# Designing a nanobody against holo-[acyl-carrier-protein] synthase

The target was a bacterial holo-[acyl-carrier-protein] synthase: MLDIEIKGTGIDIIEVSRVNRLIDKYGDDFISKVFTENEWRYCSSKSNPSIHLSLRIAAKEAVAKALGWQKHSIPWKDIEYNVDDEVPKVILNGRLKALAVERGIHKIIVSGTHSKEYAVCNAIAVSK

The starting binder was a 118-residue nanobody: QVQLQESGGGLVQPGGSLRLSCAASGSIISILVMGWYRQVPGKERELVATIMTSGRTTFADSARGRFTISRGNAKNTVYLQMNNLKPEDTAVYYCWSWRTRNNGQKTWGQGTQVTVSS

A model of the two together, with the target as the first chain:
């Protein structure tokens, strides 16, 4: 039996209206900075893209916290939140992947939900 | 209010091409994204392509390489060029637009039929 250790946790909640204001102000500069092409394709396929984009931001914040990322800016595209076979999964790249490897983190478990007004996501970083 | 009008649909043989147009009118200033969906009867609408006001585009895997999307000079018209059409491309094609001010909701056109058959 392998030992499994929780290396960190994170949770984040965000107002959909705040995300809307950022999108309204910055347009594609904001979208292209924060979301991967896969995330944008998925969210833009939904009837209300703002809700699903907000959930990705909450997920990215929660994952960064769970990994112990302490710099002021998150490399947003290093964290990709996908839905595959009805289960949300996180793909790490770049600096966040390097941090996860350094800390012995094998998997990040996420769970997210939303209403019309809020999106929330938690993340649990686990070892082997 | 934004209104969208599609045109350019029709009947074409396999391997053929069609160009769809979508003109936006009304309160168009803050439209961030325009694009195309298609719907086969009995199925949900599926994304085909999007184009941002910046010119950045995205495509569904089924459309990549065969379809291109572009904006007209006035930025209120988009075009979907569909090449090497296959019977499975048969669907009603809907233009859509998105801006945050519509409670984050998309606006849809009435649709234009594309039929690919011999």
């Amino acid at each position: 039996m392998l030992d499994i250790e929780i290396k960190g946790t994170g949770i984040d909640i965000i107002e959909v209206s705040r995300v809307n204001r950022l999108i309204d102000k910055y347009g594609d500069d904001f979208i292209s900075k924060v979301f991967t092409e896969n995330e944008w394709r998925y969210c833009s396929s939904k009837s209300n893209p703002s809700i699903h984009l907000s959930l990705r931001i909450a997920a990215k914040e929660a994952v960064a916290k769970a990994l112990g990322w302490q710099k002021h800016s998150i490399p947003w595209k290093d964290i990709e939140y996908n839905v595959d076979d009805e289960v949300p999964k996180v793909i790490l790249n770049g600096r966040l992947k390097a941090l996860a490897v350094e800390r012995g983190i094998h998997k990040i478990i996420v769970s997210g939900t939303h209403s019309k007004e809020y999106a929330v996501c938690n993340a649990i970083a686990v070892s082997k | 209010q934004v209104q969208l009008q599609e045109s350019g649909g029709g009947l074409v043989q396999p391997g053929g091409s069609l160009r769809l147009s979508c003109a936006a009118s009304g309160s168009i200033i803050s439209i961030l994204v325009m694009g195309w969906y298609r719907q086969v009867p009995g199925k949900e609408r599926e994304l085909v392509a999007t184009i941002m006001t910046s010119g950045r585009t995205t495509f569904a895997d089924s459309a990549r390489g065969r379809f291109t999307i572009s904006r007209g000079n006035a930025k209120n018209t988009v075009y979907l060029q569909m090449n090497n059409l296959k019977p499975e491309d048969t669907a009603v094609y809907y233009c859509w637009s998105w801006r945050t001010r519509n409670n984050g909701q998309k606006t849809w056109g009435q649709g234009t039929q594309v039929t690919v058959s011999s």

The target site comprised helical residues, including Ile23, Asp24, Asp28, Ile31, Glu37, Trp40, Arg41 and Leu53, and the loop residues Gly27, Ser47 and Asn48. The nanobody met it with its three variable loops (CDR1 to CDR3) and part of its framework. Numbering is sequential along each chain, not by an antibody scheme.

All structures and binding changes here were computed, not observed. Each candidate was built from the incumbent, the best design so far, and compared with it.

## 1. Phenylalanine 59 to aspartate

The binder's Phe59, in CDR2, only grazed the target's Arg41. As a result of its mutation to aspartate, predicted affinity was neither gained nor lost, and the incumbent stayed. Asp59 also just brushed Arg41, so the opposite charges apparently did not pair usefully.

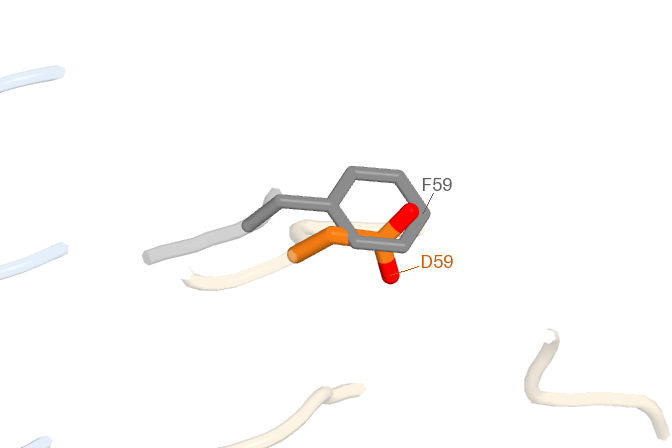
Phenylalanine 59 to aspartate, with the old side chain gray and the new one orange; target residues, blue in these close-ups, are too distant to appear here. Here and below, any dashes link polar atoms that lie close in one sampled model; the discussion ignores those that don't recur across predictions.

## 2. Threonine 58 to asparagine, arginine 101 to histidine

The binder's Thr58 lightly touched the target's Glu37 and Trp40, and its Arg101 grazed Asp24. With asparagine and histidine in their places, the binder was predicted to grip about the same, and neither mutation was kept. Both new side chains remained marginal to the interface, which may explain the indifference.

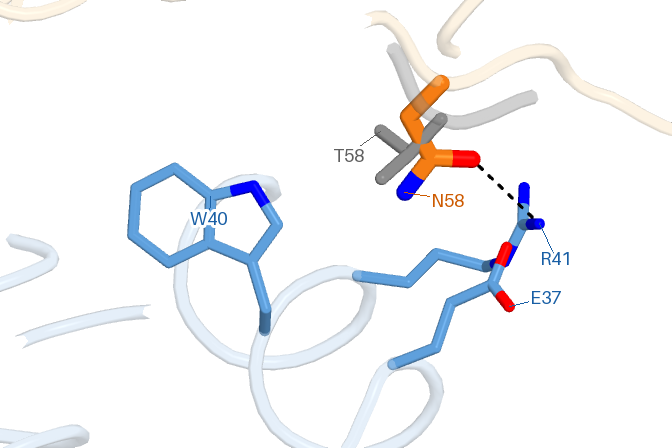
Threonine 58 to asparagine, beside the target's Glu37, Trp40 and Arg41.

## 3. Threonine 100 to valine, lysine 106 to proline

In CDR3, Thr100 rested against the target's Asn20 and Ile23. The binder's Lys106 lay against Pro49 and hydrogen-bonded to the backbone of Ser44 and Lys46. In our computational screen, valine 100 and proline 106 together were predicted to strengthen binding, and this candidate became the incumbent.

Val100 kept the old contacts and added Asp24, while Pro106 gave up the hydrogen bonds and sat against Ser47 and Pro49. Valine resembles threonine without the hydroxyl, which plausibly suited Ile23, and proline may have stiffened the loop. Neither mutation could be credited alone.

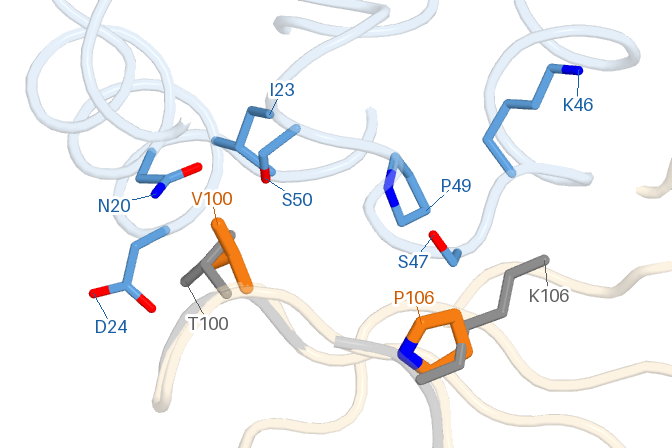
Threonine 100 to valine and lysine 106 to proline, with target residues including Ile23, Asp24, Ser47 and Pro49.

## 4. Threonine 50 to leucine

The binder's Thr50, in CDR2, scarcely reached the target's Trp40. The leucine variant had far higher predicted affinity and became the incumbent. Leu50 settled against Trp40, suggesting that the longer, nonpolar side chain covered ring surface that threonine had left poorly buried.

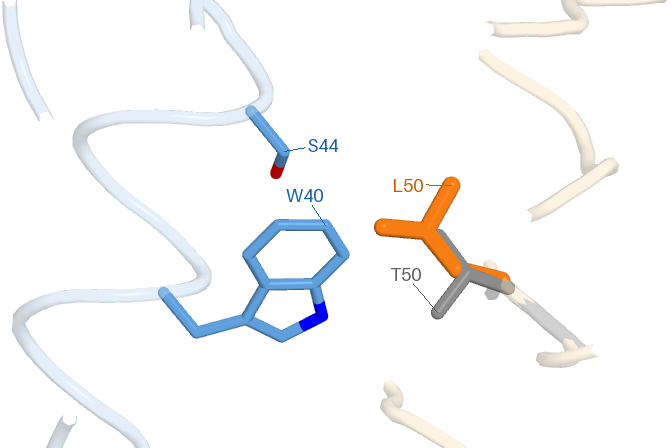
Threonine 50 to leucine, near the target's Trp40 and Ser44.

## 5. Valine 100 to leucine

The binder's Val100 contacted the target's Asn20, Ile23 and Asp24. Introduced here, leucine was a large setback for predicted binding and was discarded. Leu100 touched the same residues, but the neighboring Arg101 lost its packing and salt bridge with Asp24. The extra bulk may have displaced the loop.

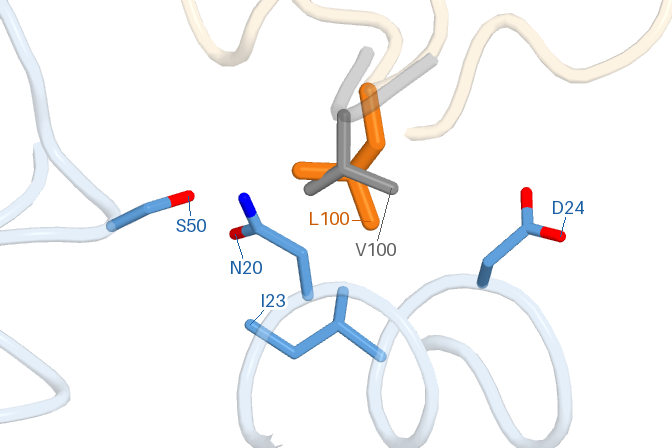
Valine 100 to leucine, among the target's Asn20, Ile23, Asp24 and Ser50.

## 6. Valine 33 to tyrosine

In CDR1, Val33 leaned on the target's Trp40. As a result of its mutation to tyrosine, much predicted affinity was lost, so valine stayed. Tyr33 kept Trp40 and also reached Ile31, so the contacts alone did not explain the drop. Crowding or burial of the hydroxyl were possible causes.

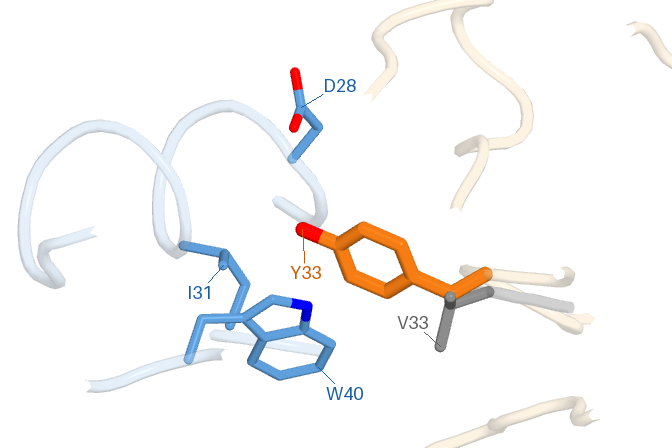
Valine 33 to tyrosine, near the target's Asp28, Ile31 and Trp40.

## 7. Valine 100 to tryptophan

The binder's Val100, still against the target's Asn20, Ile23 and Asp24, was next changed to tryptophan. With this mutation, the binder was predicted to grip far worse, and the incumbent stood.

Trp100 added a hydrogen bond to Asp24, but the binder's Trp98 lost contact with Leu53 and Arg101 no longer nestled against Asp24. Together with the leucine result, this suggested room for only a small side chain.

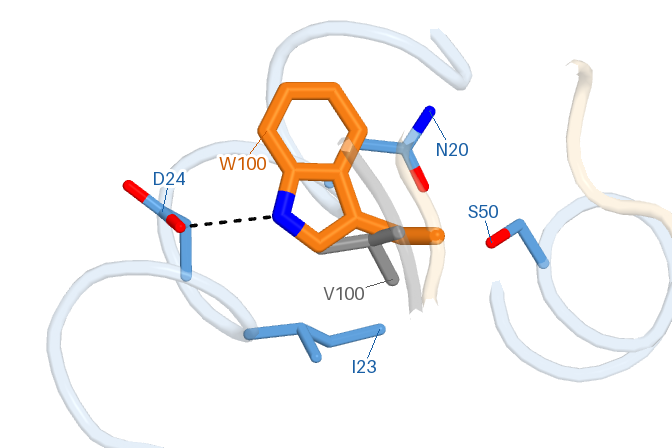
Valine 100 to tryptophan, among the target's Asn20, Ile23, Asp24 and Ser50.

## 8. Tryptophan 98 to valine

In CDR3, Trp98 lay against the target's Trp40, Pro49, Ser50 and Leu53. Our screen predicted that valine here would greatly weaken binding, and the mutation was dropped. The complex could not be modelled reliably, so its contacts were unknown. Valine was probably too small to span the surface that the indole ring had covered.

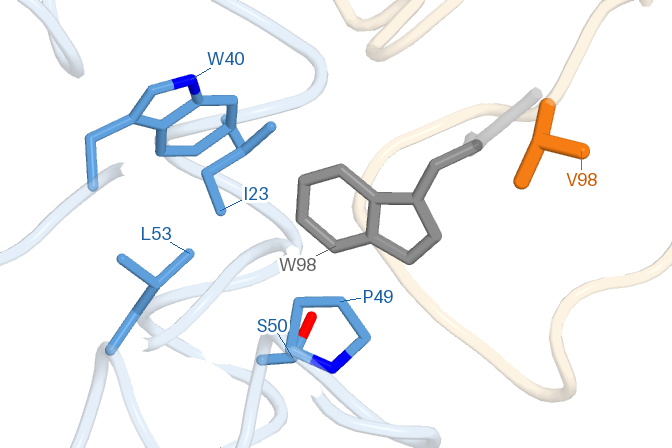
Tryptophan 98 to valine, with the target's Ile23, Trp40, Pro49, Ser50 and Leu53.

## 9. Arginine 56 to tyrosine

In CDR2, Arg56 formed a salt bridge with the target's Asp28 and touched Ser32. The tyrosine variant had far lower predicted affinity and was rejected. Tyr56 lay against Glu37 instead, and several other contacts shifted. A neutral ring was probably a poor substitute for a positive charge near two acidic residues.

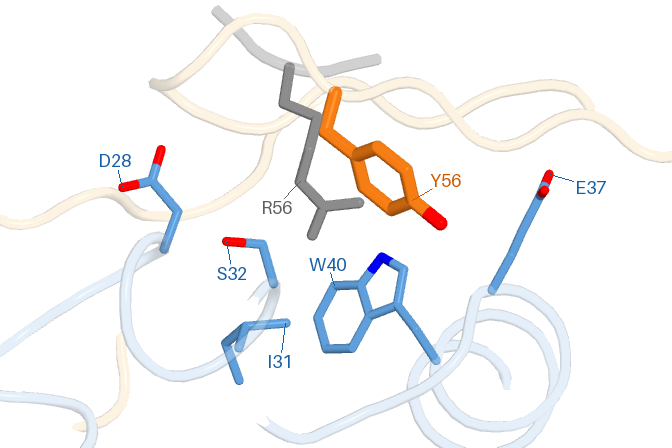
Arginine 56 to tyrosine, with target residues including Asp28, Ser32 and Glu37.

## 10. Leucine 32 to threonine, serine 54 to aspartate

The binder's Leu32 covered the target's Gly27, and its Ser54 hydrogen-bonded to Asp28. Introduced together, threonine 32 and aspartate 54 were a major setback for predicted binding, and neither was kept.

No trustworthy arrangement of the complex emerged. Asp54 may have repelled Asp28, and the shorter Thr32 may have uncovered Gly27, but the two effects could not be separated.

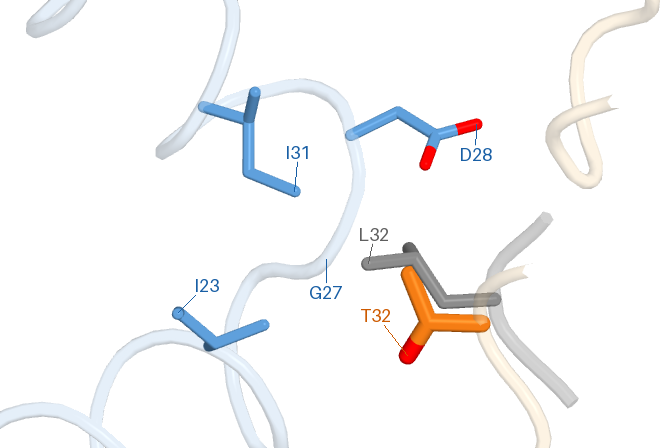
Leucine 32 to threonine, near the target's Ile23, Gly27, Asp28 and Ile31.

## 11. Serine 30 to methionine, threonine 58 to serine

In CDR1, Ser30 grazed the target's Asp24, while the binder's Thr58 now lay against Trp40 and Arg41. As a result of the mutations to methionine and serine, predicted affinity fell sharply, and the incumbent remained.

Met30 stayed peripheral, and Ser58 traded its packing for a hydrogen bond to Glu37. Losing threonine's methyl group may have mattered, although asparagine had been tolerated in an earlier pairing and Met30 could have been responsible.

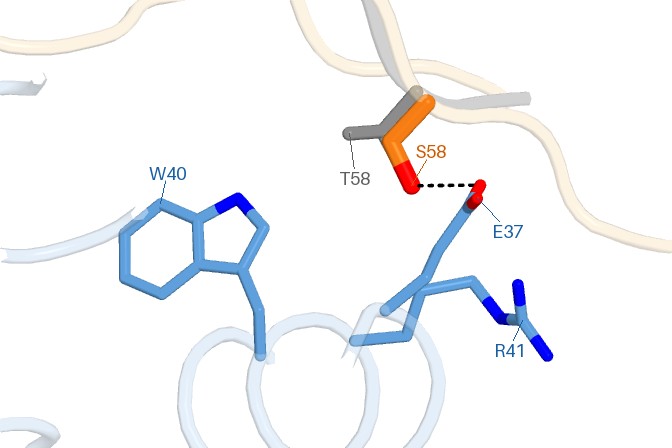
Threonine 58 to serine, beside the target's Glu37, Trp40 and Arg41.

## 12. Methionine 52 to phenylalanine

In CDR2, Met52 contacted the target's Asp28 and Trp40. With phenylalanine here, the binder was predicted to grip better, and this candidate became the incumbent.

Phe52 kept both contacts and added Ile31, while the binder's Thr58 gained a hydrogen bond to Trp40 and Tyr37 gained one to Ser44. The rigid ring probably filled the nonpolar space by Ile31 and Trp40 more fully.

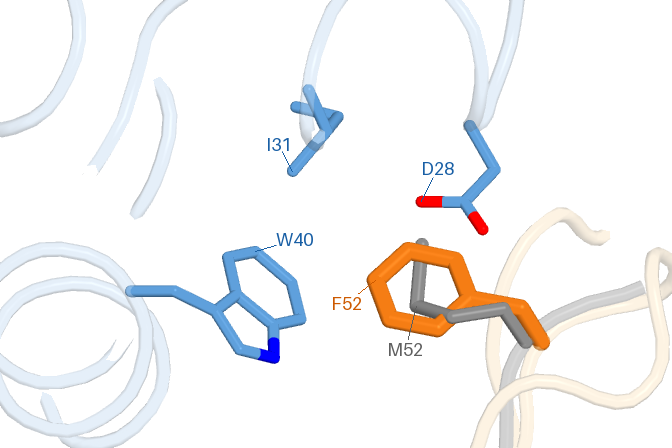
Methionine 52 to phenylalanine, with the target's Asp28, Ile31 and Trp40.

## 13. Arginine 99 to lysine

In CDR3, Arg99 made no consistent contact with the target. Our screen predicted that lysine would leave binding essentially unchanged, so arginine stayed. Lys99 likewise found no steady partner and preserved the charge, which presumably left the interface undisturbed.

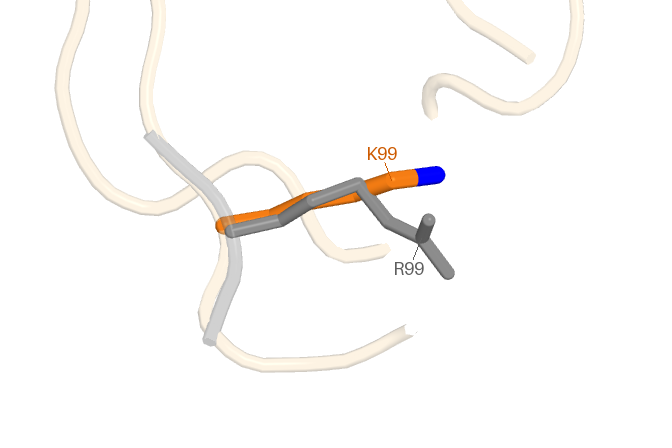
Arginine 99 to lysine, with no target residue close enough to draw.

## 14. Asparagine 102 to glycine

Asn102, also in CDR3, had no lasting contact with the target. The glycine variant had similar predicted affinity and was not adopted. Gly102 had no steady contact either, and the binder's Gln105 slipped off the target's Asn48 at little apparent cost.

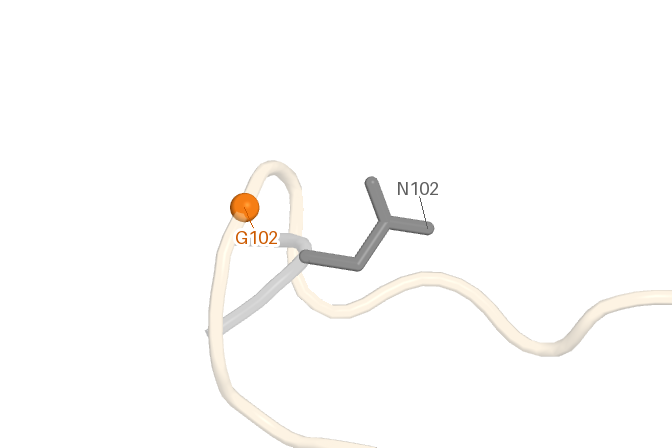
Asparagine 102 to glycine, with no target residue near enough to show.

## 15. Phenylalanine 59 to aspartate

The binder's Phe59 now made a backbone hydrogen bond to the target's Arg41. Introduced into this incumbent, aspartate was a neutral change for predicted binding and was not kept. Asp59 only skimmed Arg41, suggesting that neither the ring nor that bond contributed much.

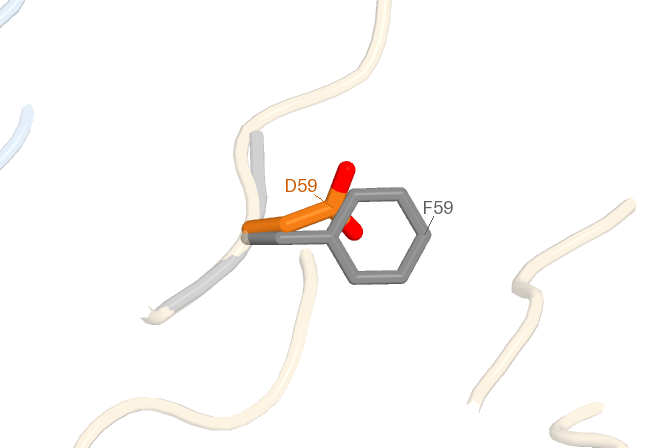
Phenylalanine 59 to aspartate, with no target residue within drawing range.

## 16. Proline 106 to valine

The binder's Pro106 sat against the target's Pro49. As a result of its mutation to valine, predicted affinity was lost, and proline was retained.

Val106 still touched Pro49, but the binder's Arg101 lost its packing against Asp24, and Asn103 and Gln105 lost their contacts with Asn48. These losses along CDR3 suggested that proline helped hold the loop in shape.

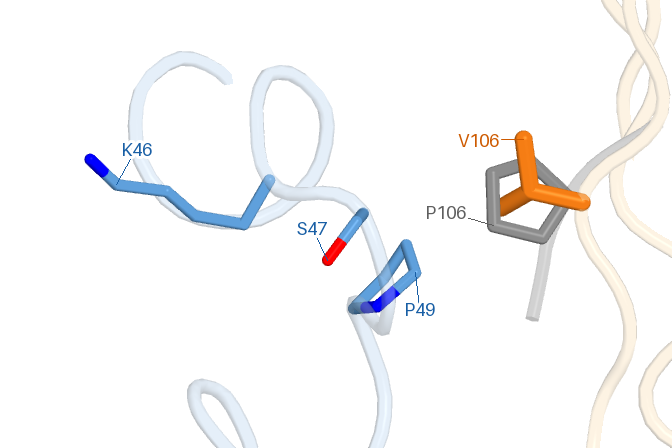
Proline 106 to valine, near the target's Lys46, Ser47 and Pro49.

## 17. Asparagine 103 to serine, glutamine 105 to aspartate

The binder's Asn103 made a backbone hydrogen bond to the target's Asn48, which Gln105 also touched. With serine 103 and aspartate 105, the binder was predicted to grip worse, and both were discarded.

Ser103 only brushed Asn48, and Asp105 replaced packing with a hydrogen bond to it. The shorter pair may have fitted this target loop less well, though either mutation could have been the cause.

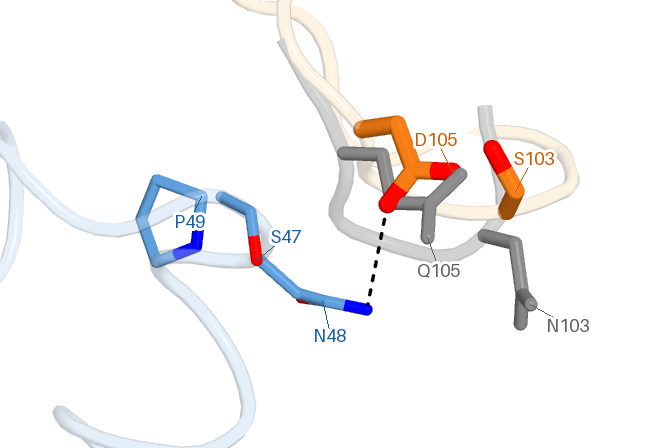
Asparagine 103 to serine and glutamine 105 to aspartate, beside the target's Ser47, Asn48 and Pro49.

## 18. Glutamine 105 to glutamate

The binder's Gln105 rested against the target's Asn48. Our screen predicted that glutamate would leave binding about the same, and the incumbent stayed. The similarly sized Glu105 kept the contact, so negative charge here was unlikely by itself to explain the previous candidate's decline.

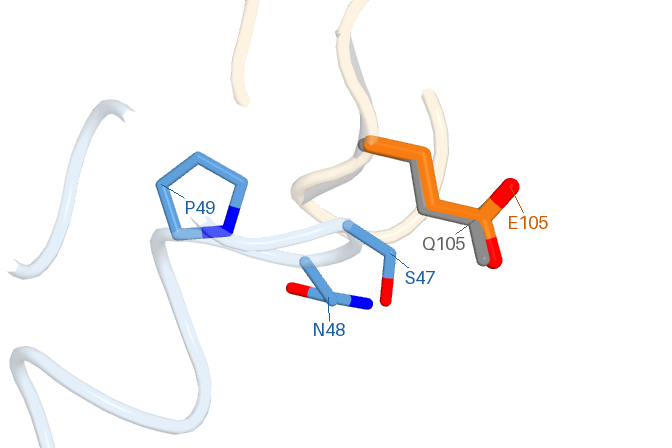
Glutamine 105 to glutamate, beside the target's Ser47, Asn48 and Pro49.

## The final design

The best design overall was candidate 12: QVQLQESGGGLVQPGGSLRLSCAASGSIISILVMGWYRQVPGKERELVALIFTSGRTTFADSARGRFTISRGNAKNTVYLQMNNLKPEDTAVYYCWSWRVRNNGQPTWGQGTQVTVSS

It carried threonine 50 to leucine, methionine 52 to phenylalanine, threonine 100 to valine and lysine 106 to proline. It was predicted to bind far better than the starting nanobody, with a confidently modelled interface.

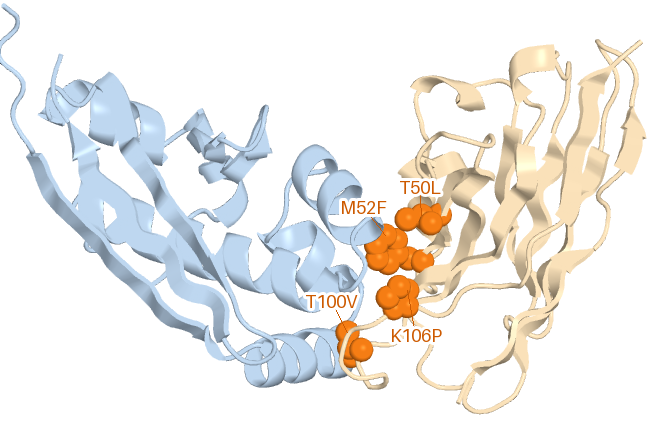
The final complex, with the target pale blue, the binder pale orange and the mutated side chains as orange spheres.

## What this target wants from a binder

The predictions favored well-fitted nonpolar side chains around the target's Trp40: leucine at binder position 50, phenylalanine at 52, a compact valine at 33 and tryptophan at 98. They also favored a small valine at 100, against Ile23, and proline at 106, against Pro49.

Near the acidic Asp28 and Glu37, they favored the binder's positively charged Arg56. The pairs Leu32 and Ser54, Ser30 and Thr58, and Asn103 and Gln105 were best left intact, on evidence from double mutations. Positions 59, 99, 102 and 105 tolerated the single substitutions tried.

The predictions argued against adding bulk at 33 or 100, shrinking 98, removing the charge at 56 and, less certainly, placing an acid beside Asp28. An extra contact or hydrogen bond did not by itself improve predicted binding.